# Reading a nanobody's interface with a Streptomyces carrier domain

The starting design is a 123-residue nanobody (VHH) that lies against helices and loops of its target, a carrier domain-containing protein from Streptomyces.

Target sequence: MAEQLIVDALVRLIVRHFEMDPAQLSADSNLQHLGLDSIALAELLVVVEEETGIEVPLTDQAMPAGPEVTLAAVADYVARFTDESTRAVLHTLAAAPADVDA

Starting design: DVQLVESGGGLVQPGGSLRLSCAASGFTIGSNTMGWFRQAPGKEREFIGAIYARNGRTFYAVSVKGRFTISRDNSKNTLYLQMNSLRPEDTAVYYCAAVLSGDDDDSGWTIYWGQGTLVTVSS

Predicted structure:
């Protein structure tokens, strides 16, 4: 199951990067319903890597795909590549104010 | 209606450069997120970079960051991939992709792919 720390970090990145309303976002949020297609997911995962150092594979087969993908599924995917050092960065990201440094 | 045509692939030596083009028709590239993917022999197709419609912001997979640059020419409705410092592992068929919103609520989004252009990096 998805770890809430990673879900919270993803929400912060989505709000900042795609300018979405945080009230629309939860672990159960469906990516297609949010308007986040496969390229947007790849962009999100690049942002995760740049912000946290988590090296997430960006291949068609490795990334979550299909009309039923949720934020929880993305968080589970990211979790497979998270370690203690990158987890510390996730804590900082998840706790940051909604307006991160421009 | 919607069509993407890649060109510019070919044989290049390691350390060399190539510029790929993706000519788009049936939509305006400046209004849509577009990306480049590649598929090496025997591997899955992987994302390598994208350009955001509104502000021209780009994102690259870490494996190509600093070597590849995405740009566009809105007057020609054409997307470009400049590839520098090429390595044998960059050998792949390169695909341009565009994500367009659907007309109805059926899927929300449709991904359009070009036919691909082959890049071979070998001495």
């Amino acid at each position: 199951m998805a770890e809430q720390l990673i879900v919270d970090a993803l929400v912060r990145l989505i709000v900042r990067h795609f300018e979405m309303d945080p009230a629309q976002l939860s672990a159960d949020s469906n990516l297609q319903h949010l308007g986040l297609d496969s390229i947007a997911l790849a962009e999100l995962l690049v942002v995760v890597e740049e912000e946290t150092g988590i090296e997430v594979p960006l291949t068609d087969q490795a990334m979550p795909a299909g009309p039923e993908v949720t934020l929880a599924a993305v968080a589970d995917y990211v979790a497979r590549f998270t370690d203690e050092s990158t987890r510390a960065v996730l804590h900082t990201l998840a706790a940051a104010p909604a307006d991160v440094d421009a | 209606d919607v069509q993407l045509v890649e060109s510019g692939g070919g044989l290049v030596q390691p350390g060399g450069s190539l510029r790929l083009s993706c000519a788009a028709s049936g939509f305006t590239i400046g209004s849509n997120t577009m990306g480049w993917f590649r598929q090496a022999p025997g591997k899955e197709r992987e994302f390598i970079g994208a350009i955001y419609a509104r502000n021209g912001r780009t994102f690259y997979a870490v494996s190509v960051k600093g070597r590849f640059t995405i740009s566009r020419d809105n007057s020609k409705n054409t997307l470009y991939l400049q590839m520098n410092s090429l390595r044998p592992e960059d050998t792949a068929v390169y695909y341009c992709a565009a994500v367009l919103s659907g007309d109805d609520d059926d899927s929300g989004w449709t991904i359009y792919w070009g036919q691909g252009t082959l890049v071979t990096v070998s001495s």

Numbering is sequential along each chain, with no antibody scheme applied. The binder's framework stretch from E44 to F47 follows the target's L58–Q61 loop. Binder residues T33, F37 and V99 surround the target's I39, while the binder's K65 forms a salt bridge with the target's E50.

Every structure and outcome here is a computed prediction, not a laboratory measurement. Each design alters the binder and is compared with the running best, initially the starting design.

## 1. F59Y+S107Q

The binder's F59, in CDR2, rests against the target's H17, E43 and V47. Its S107, in CDR3, grazes the target's Q32. For binding, is F59Y+S107Q one to keep or toss?

Toss: predicted binding is far worse. The design settles into no reliable position on the target, so its contacts cannot show whether the added hydroxyl or the longer glutamine is responsible.

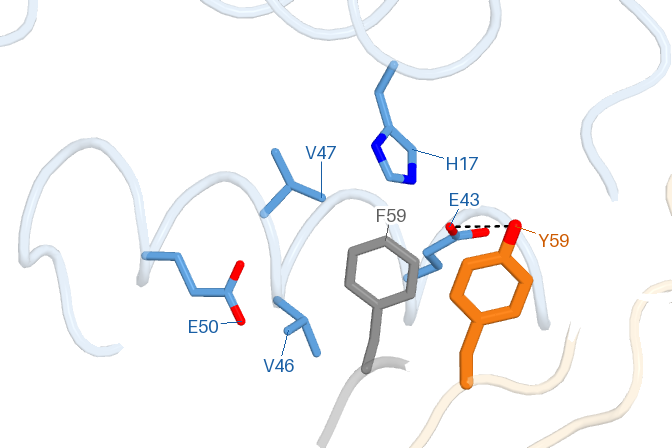
F59Y is shown with target residues H17, E43, V46, V47 and E50, with the old side chain gray, the new one orange and the target's residues blue. Throughout, dashed lines are the polar contacts of just the one model drawn; a bond that most other predictions lack is treated as absent in the text.

## 2. A97W+I111L

In the binder's CDR3, A97 only brushes the target's I39, and I111 lies against the target's S38. What happens to binding with A97W+I111L?

It is predicted to go down, so the starting design remains the running best. The binding arrangement becomes uncertain. Tryptophan may be too bulky for an alanine's space, though its effect is not isolated.

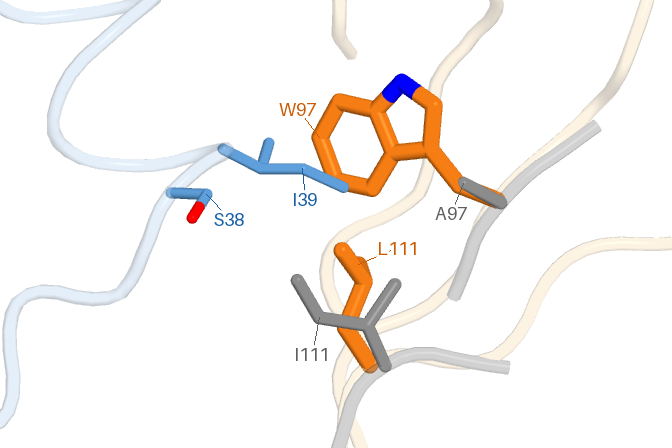
A97W+I111L is laid onto the earlier design's pose, beside target residues S38 and I39.

## 3. T33S+Y52R

The binder's T33, in CDR1, touches the target's I39, while Y52, in CDR2, scarcely reaches the target's E43. Is T33S+Y52R likely to gain or lose affinity?

It is predicted to gain affinity and becomes the running best. S33 stays against the target's I39 and hydrogen-bonds to its D37. R52 forms a salt bridge with the target's E43, contacts its F18 and hydrogen-bonds to its H17 backbone. Both substitutions give acidic groups a partner, so either could contribute.

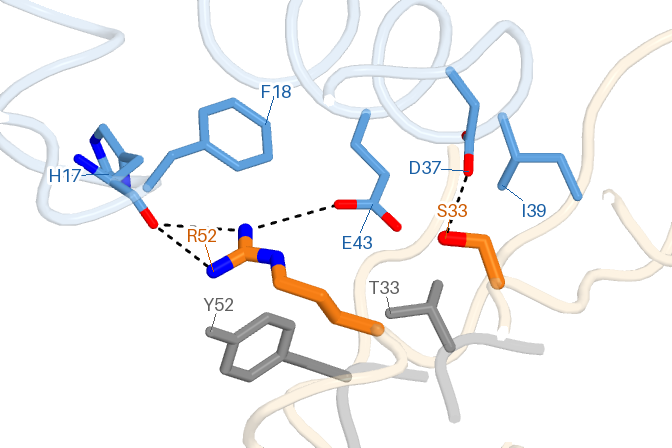
T33S+Y52R appears with target residues H17, F18, D37, I39 and E43.

## 4. M34Y+I111L

The binder's M34, in CDR1, skims the target's I39, and I111 now only grazes the target's S38 and I39. Does M34Y+I111L make the association less stable?

No, the modelled association becomes more stable, and both substitutions carry forward. L111 settles against the target's I39, and the binder's R57 gains a hydrogen bond to the target's H17. Leucine's branching may fit that hydrophobic spot better. Y34 remains marginal to the interface, so any contribution from it is probably indirect.

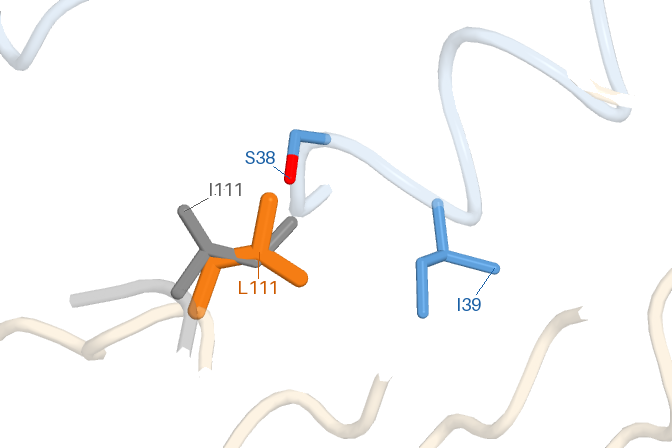
I111L is drawn beside target residues S38 and I39.

## 5. R57H+F59Y

In the binder's CDR2, R57 hydrogen-bonds to the target's H17, and F59 leans on the target's E43 and V47. Should R57H+F59Y be kept or tossed?

Toss it, because predicted binding worsens. H57 makes no lasting contact, and the binder's A50 parts from the target's E43. Y59 retains the ring's contacts and adds the target's H17. Histidine may lack arginine's reach, although the tyrosine hydroxyl could also carry a cost.

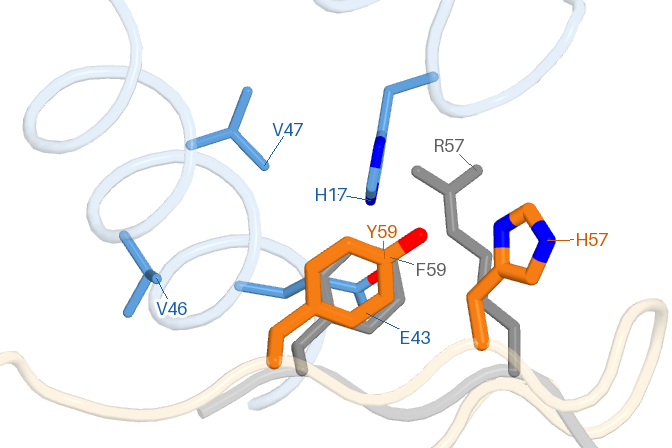
R57H+F59Y is shown with target residues H17, E43, V46 and V47.

## 6. R57S+W109H

The binder's R57 bonds to the target's H17, while W109, in CDR3, covers the target's Q32 and D37. How does binding respond to R57S+W109H?

It is expected to fall, and the running best stands. S57 has no steady partner, and H109 retains only the target's Q32. New contacts from the binder's F59 and L111 to the target's H17 and S38, respectively, apparently cannot compensate for shrinking two large side chains.

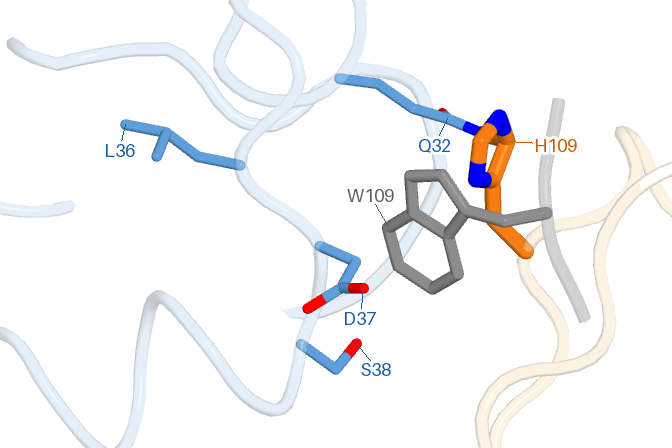
W109H appears beside target residues Q32, L36, D37 and S38.

## 7. F59D+A97W

The binder's F59 meets the target's E43 and V47, and A97 lies just within reach of the target's I39. Would F59D+A97W gain or lose affinity?

A large loss is predicted, so neither substitution stays. The binder docks differently, with D59 against the target's P57 and L58, and W97 against its V46. A negative charge near the target's E43, extra bulk at binder position 97, or both may disfavor the earlier arrangement.

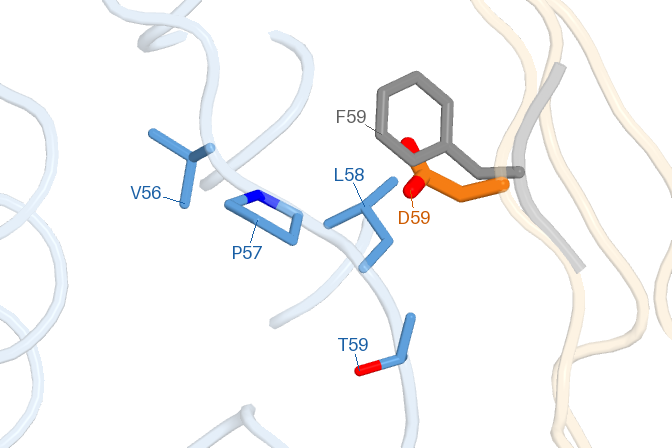
F59D is shown with target residues V56, P57, L58 and T59, with the old binder laid onto the new pose.

## 8. R52Y+L111D

The binder's R52 engages the target's H17, F18 and E43, while L111 touches the target's I39. Does R52Y+L111D destabilize the complex?

No, computed stability is about the same, and the running best is unchanged. The binder shifts, with Y52 meeting the target's I39 and hydrogen-bonding to its E43. The binder's R57 forms a salt bridge with that glutamate, and F59 reaches the target's I39 and A42. However, D111 has no steady contact, and the binder's S33 loses its bond to the target's D37. Gains and losses may cancel.

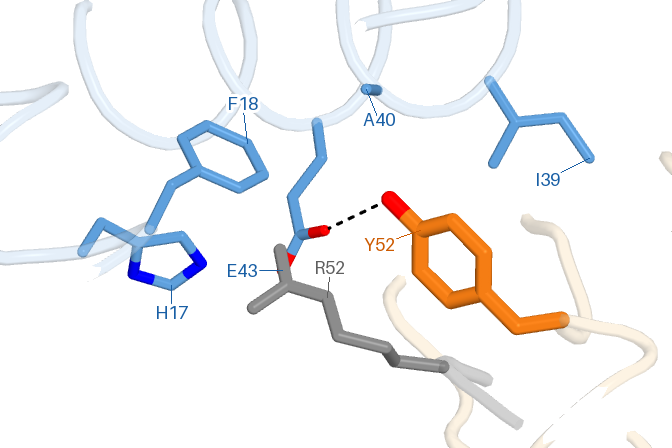
R52Y is drawn with target residues H17, F18, I39, A40 and E43.

## 9. S33Y+W109Q

The binder's S33 bonds to the target's D37 and touches its I39, while W109 rests on the target's Q32 and D37. Is S33Y+W109Q one to keep or toss?

Toss: modelled binding is much worse. Y33 only grazes serine's former partners, and Q109 keeps just the target's D37. Other binder contacts with the target's E43, V46 and V47 disappear. Adding bulk at one site while removing it at another plausibly spoils the fit.

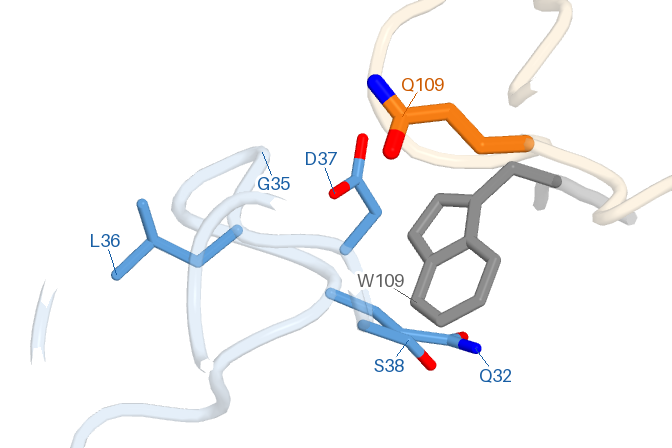
W109Q appears with target residues Q32, G35, L36, D37 and S38.

## 10. I29V+R52Y

The binder's I29, in CDR1, has no regular target contact. R52 pairs with the target's E43 and also engages its H17 and F18. What happens to binding with I29V+R52Y?

It is predicted to go up, making this the running best. Y52 hydrogen-bonds to the target's E43, which gains a salt bridge from the binder's R57. Binder residues A50, Y52 and F59 close around the target's I39, while S33 lets go of the target's D37 and loosens from I39.

Better enclosure of that isoleucine may explain the gain. Design 8 also contains R52Y, so retaining L111 or introducing V29 probably matters too.

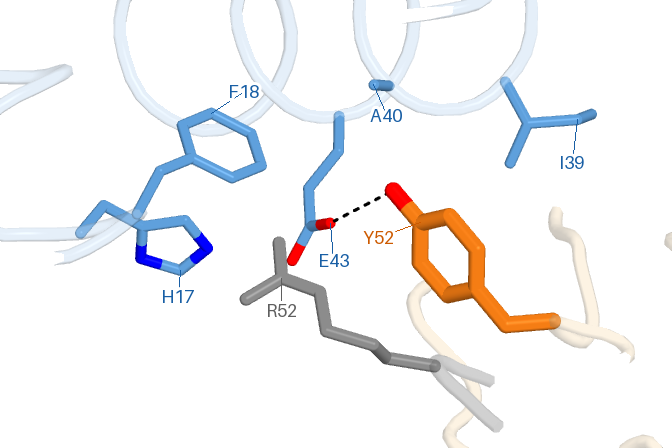
R52Y is shown beside target residues H17, F18, I39, A40 and E43.

## 11. V99T+D106Y

In the binder's CDR3, V99 contacts the target's I39, and D106 meets the target's P67. Is affinity likely to rise or fall with V99T+D106Y?

It is predicted to fall, and the pair is dropped. T99 hydrogen-bonds to the target's D37, and Y106 lies against its G66 and P67. Meanwhile, the binder's E44 and R45 lose hydrogen bonds to the target's T59 and D60. The new contacts may come at the expense of the framework's hold.

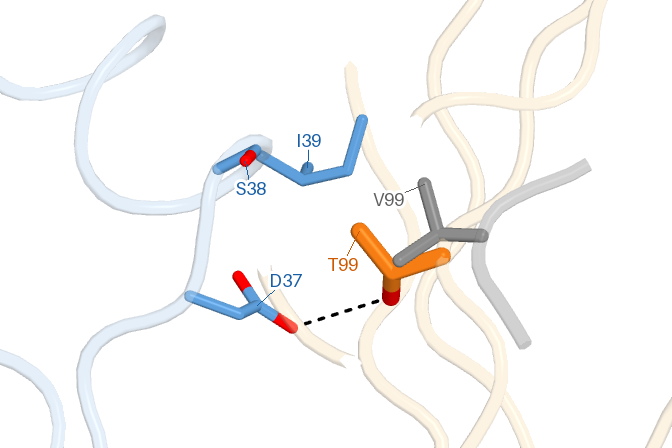
V99T is drawn with target residues D37, S38 and I39.

## 12. S33M+G108Y

The binder's S33 now just brushes the target's I39. G108, in CDR3, hydrogen-bonds through its backbone to the target's S38. Does S33M+G108Y make the association less stable?

Yes, far less stable in the prediction, so the running best holds. M33 meets the target's I39, and Y108 touches its Q32 and D37 while retaining the backbone-to-backbone bond. However, the binder's A50, Y52 and F59 all lose the target's I39. The larger side chains may push CDR2 out of place.

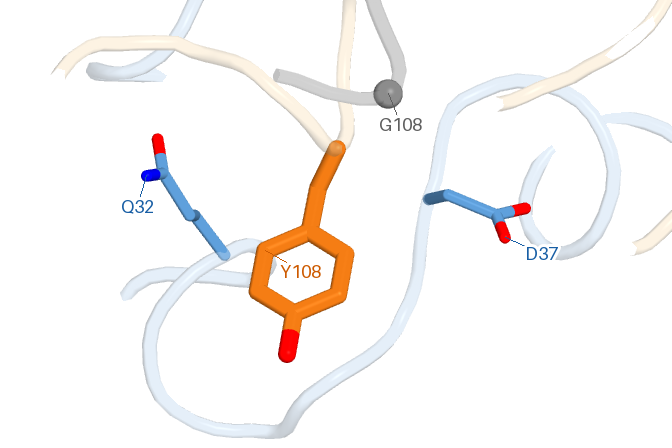
G108Y appears beside target residues Q32 and D37.

## 13. D106Y+G108P

The binder's D106 sits against the target's P67, and its G108 backbone bonds to the target's S38. Should D106Y+G108P be kept or tossed?

Toss it, as computed binding worsens. Y106 finds no steady partner. P108 preserves the bonds to the target's S38 and adds contact with its Q32 and D37, but the binder's E44 and R45 lose their bonds to the target's T59 and D60. Proline may constrain CDR3 in a way that unsettles the framework contacts.

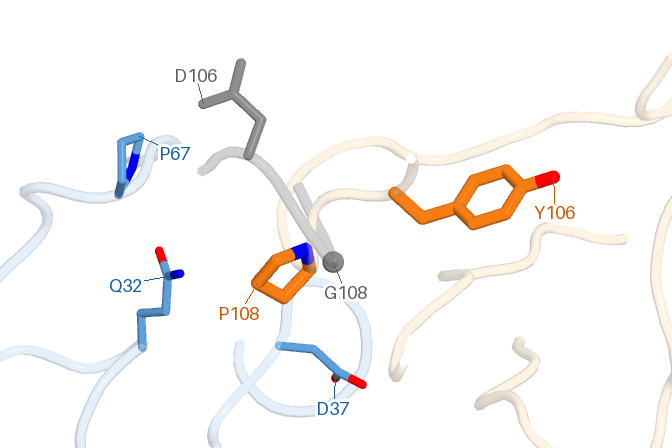
D106Y+G108P is shown with target residues Q32, D37 and P67.

## 14. Y34I+G108N

The binder's Y34 skims the target's I39, while G108 holds the target's S38 through its backbone. Where does binding go with Y34I+G108N?

It is expected to drop sharply, and neither substitution is kept. I34 remains peripheral. N108 touches the target's Q32 but lacks the bonds to its S38, and the binder's A50 and Y52 leave the target's I39. Glycine's small size may be important to this loop's fit.

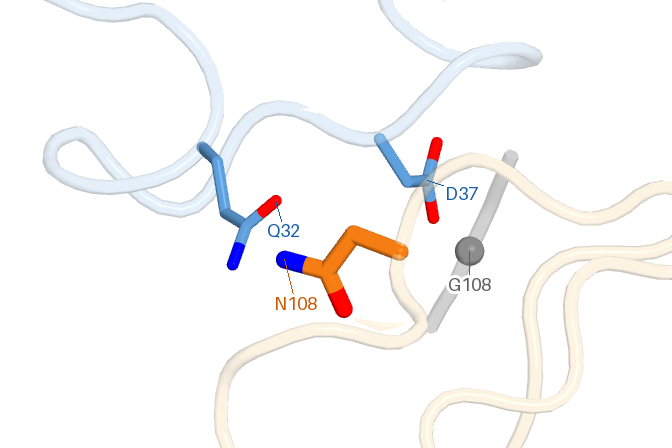
G108N is drawn beside target residues Q32 and D37.

## 15. D106Y+L111I

The binder's D106 touches the target's P67, and L111 now only grazes the target's S38. Would D106Y+L111I gain or lose affinity?

It is predicted to lose a great deal, leaving the running best in place. Y106 makes no lasting contact, while I111 grazes the same serine as before. These modest contact changes do not explain so large a loss.

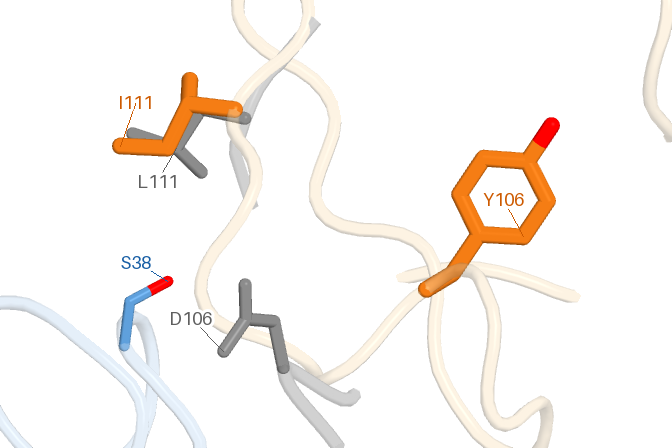
D106Y+L111I appears near target residue S38, with the old binder laid onto the new pose.

## 16. Y34L+V99S

The binder's V99 rests against the target's I39, which Y34 only brushes. Does Y34L+V99S destabilize the complex?

Yes, the modelled complex is far less stable, and the pair is discarded. S99 touches the target's D37 and I39, as does the binder's S33, but E44 and R45 lose hydrogen bonds to the target's T59 and D60. The resemblance to design 11 suggests that a polar residue at binder position 99 favors a poorer arrangement, though Y34L may contribute.

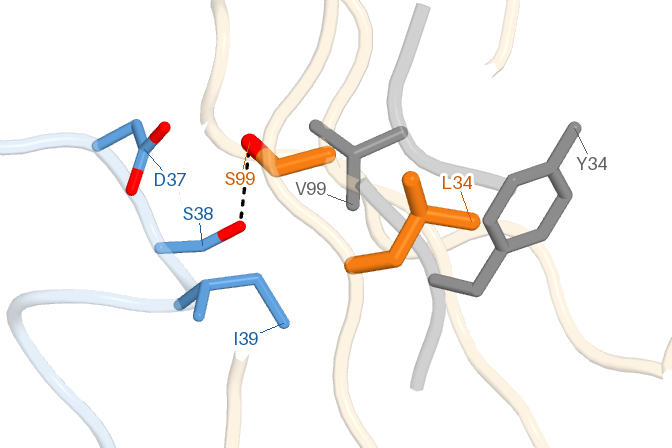
Y34L+V99S is shown with target residues D37, S38 and I39.

## 17. Y52I+F59N

The binder's Y52 touches the target's I39 and bonds to its E43, while F59 spans the target's I39, A42, E43 and V46. Is Y52I+F59N one to keep or toss?

Toss: predicted binding is far worse. I52 touches the target's E43 without a hydrogen bond, and N59 scarcely reaches its E43 and V47. The binder's R57 also loses its salt bridge. Removing both aromatic rings probably leaves this helix poorly covered.

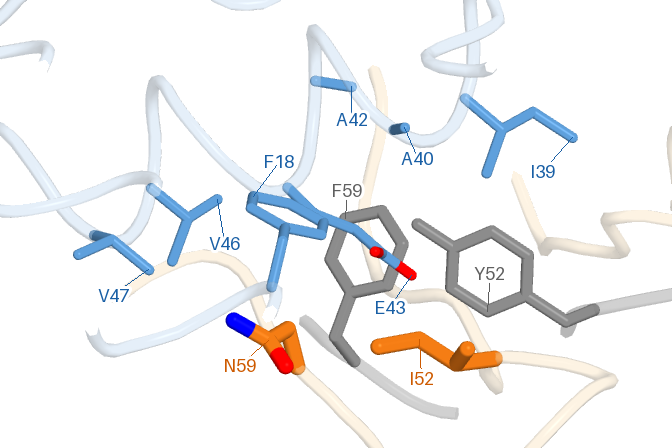
Y52I+F59N appears with target residues F18, I39, A40, A42, E43, V46 and V47.

## What this target wants from a binder

Design 10 is the overall best, with predicted binding far better than the starting design's. It carries I29V+T33S+M34Y+I111L, with position 52 back to tyrosine.

Final design: DVQLVESGGGLVQPGGSLRLSCAASGFTVGSNSYGWFRQAPGKEREFIGAIYARNGRTFYAVSVKGRFTISRDNSKNTLYLQMNSLRPEDTAVYYCAAVLSGDDDDSGWTLYWGQGTLVTVSS

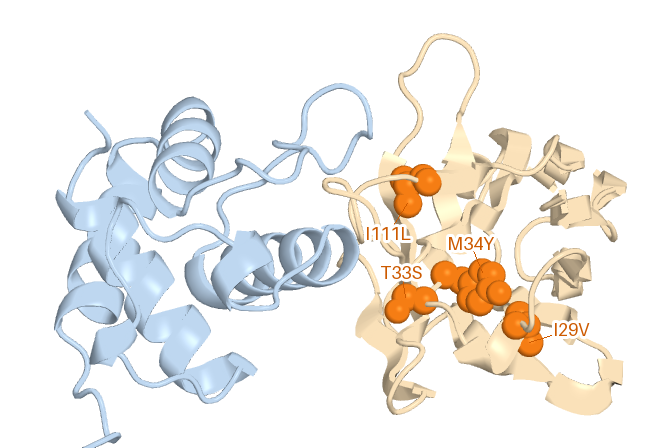
The whole final complex shows the target in pale blue and the binder in pale orange, with side chains that differ from the start as orange spheres.

The predictions favor hydrophobic cover for the target's I39, supplied by the binder's A50, Y52, F59 and V99. Nearby acidic groups take polar or positive partners: the binder's Y52 and R57 for the target's E43, and the binder's K65 for the target's E50.

On one side, the binder's E44, R45 and F47 hold the target's L58–Q61 loop through hydrogen bonds and a salt bridge. On the other, the binder's small G108 bonds to the target's S38, its broad W109 reaches from the target's L31 and L41 to the A65–V69 loop, and its D106 meets the target's P67. The best design also keeps a small S33, an aromatic Y34 and a hydrophobic L111, despite their slight contact.

In the binder, the predictions disfavor bulk at 33 and 97, polar replacements for F59 and V99, shorter residues at 57 and 109, tyrosine at 106, and replacing G108. Because substitutions come in pairs, each preference is an inference. A new local contact is best judged alongside what is lost elsewhere in the interface.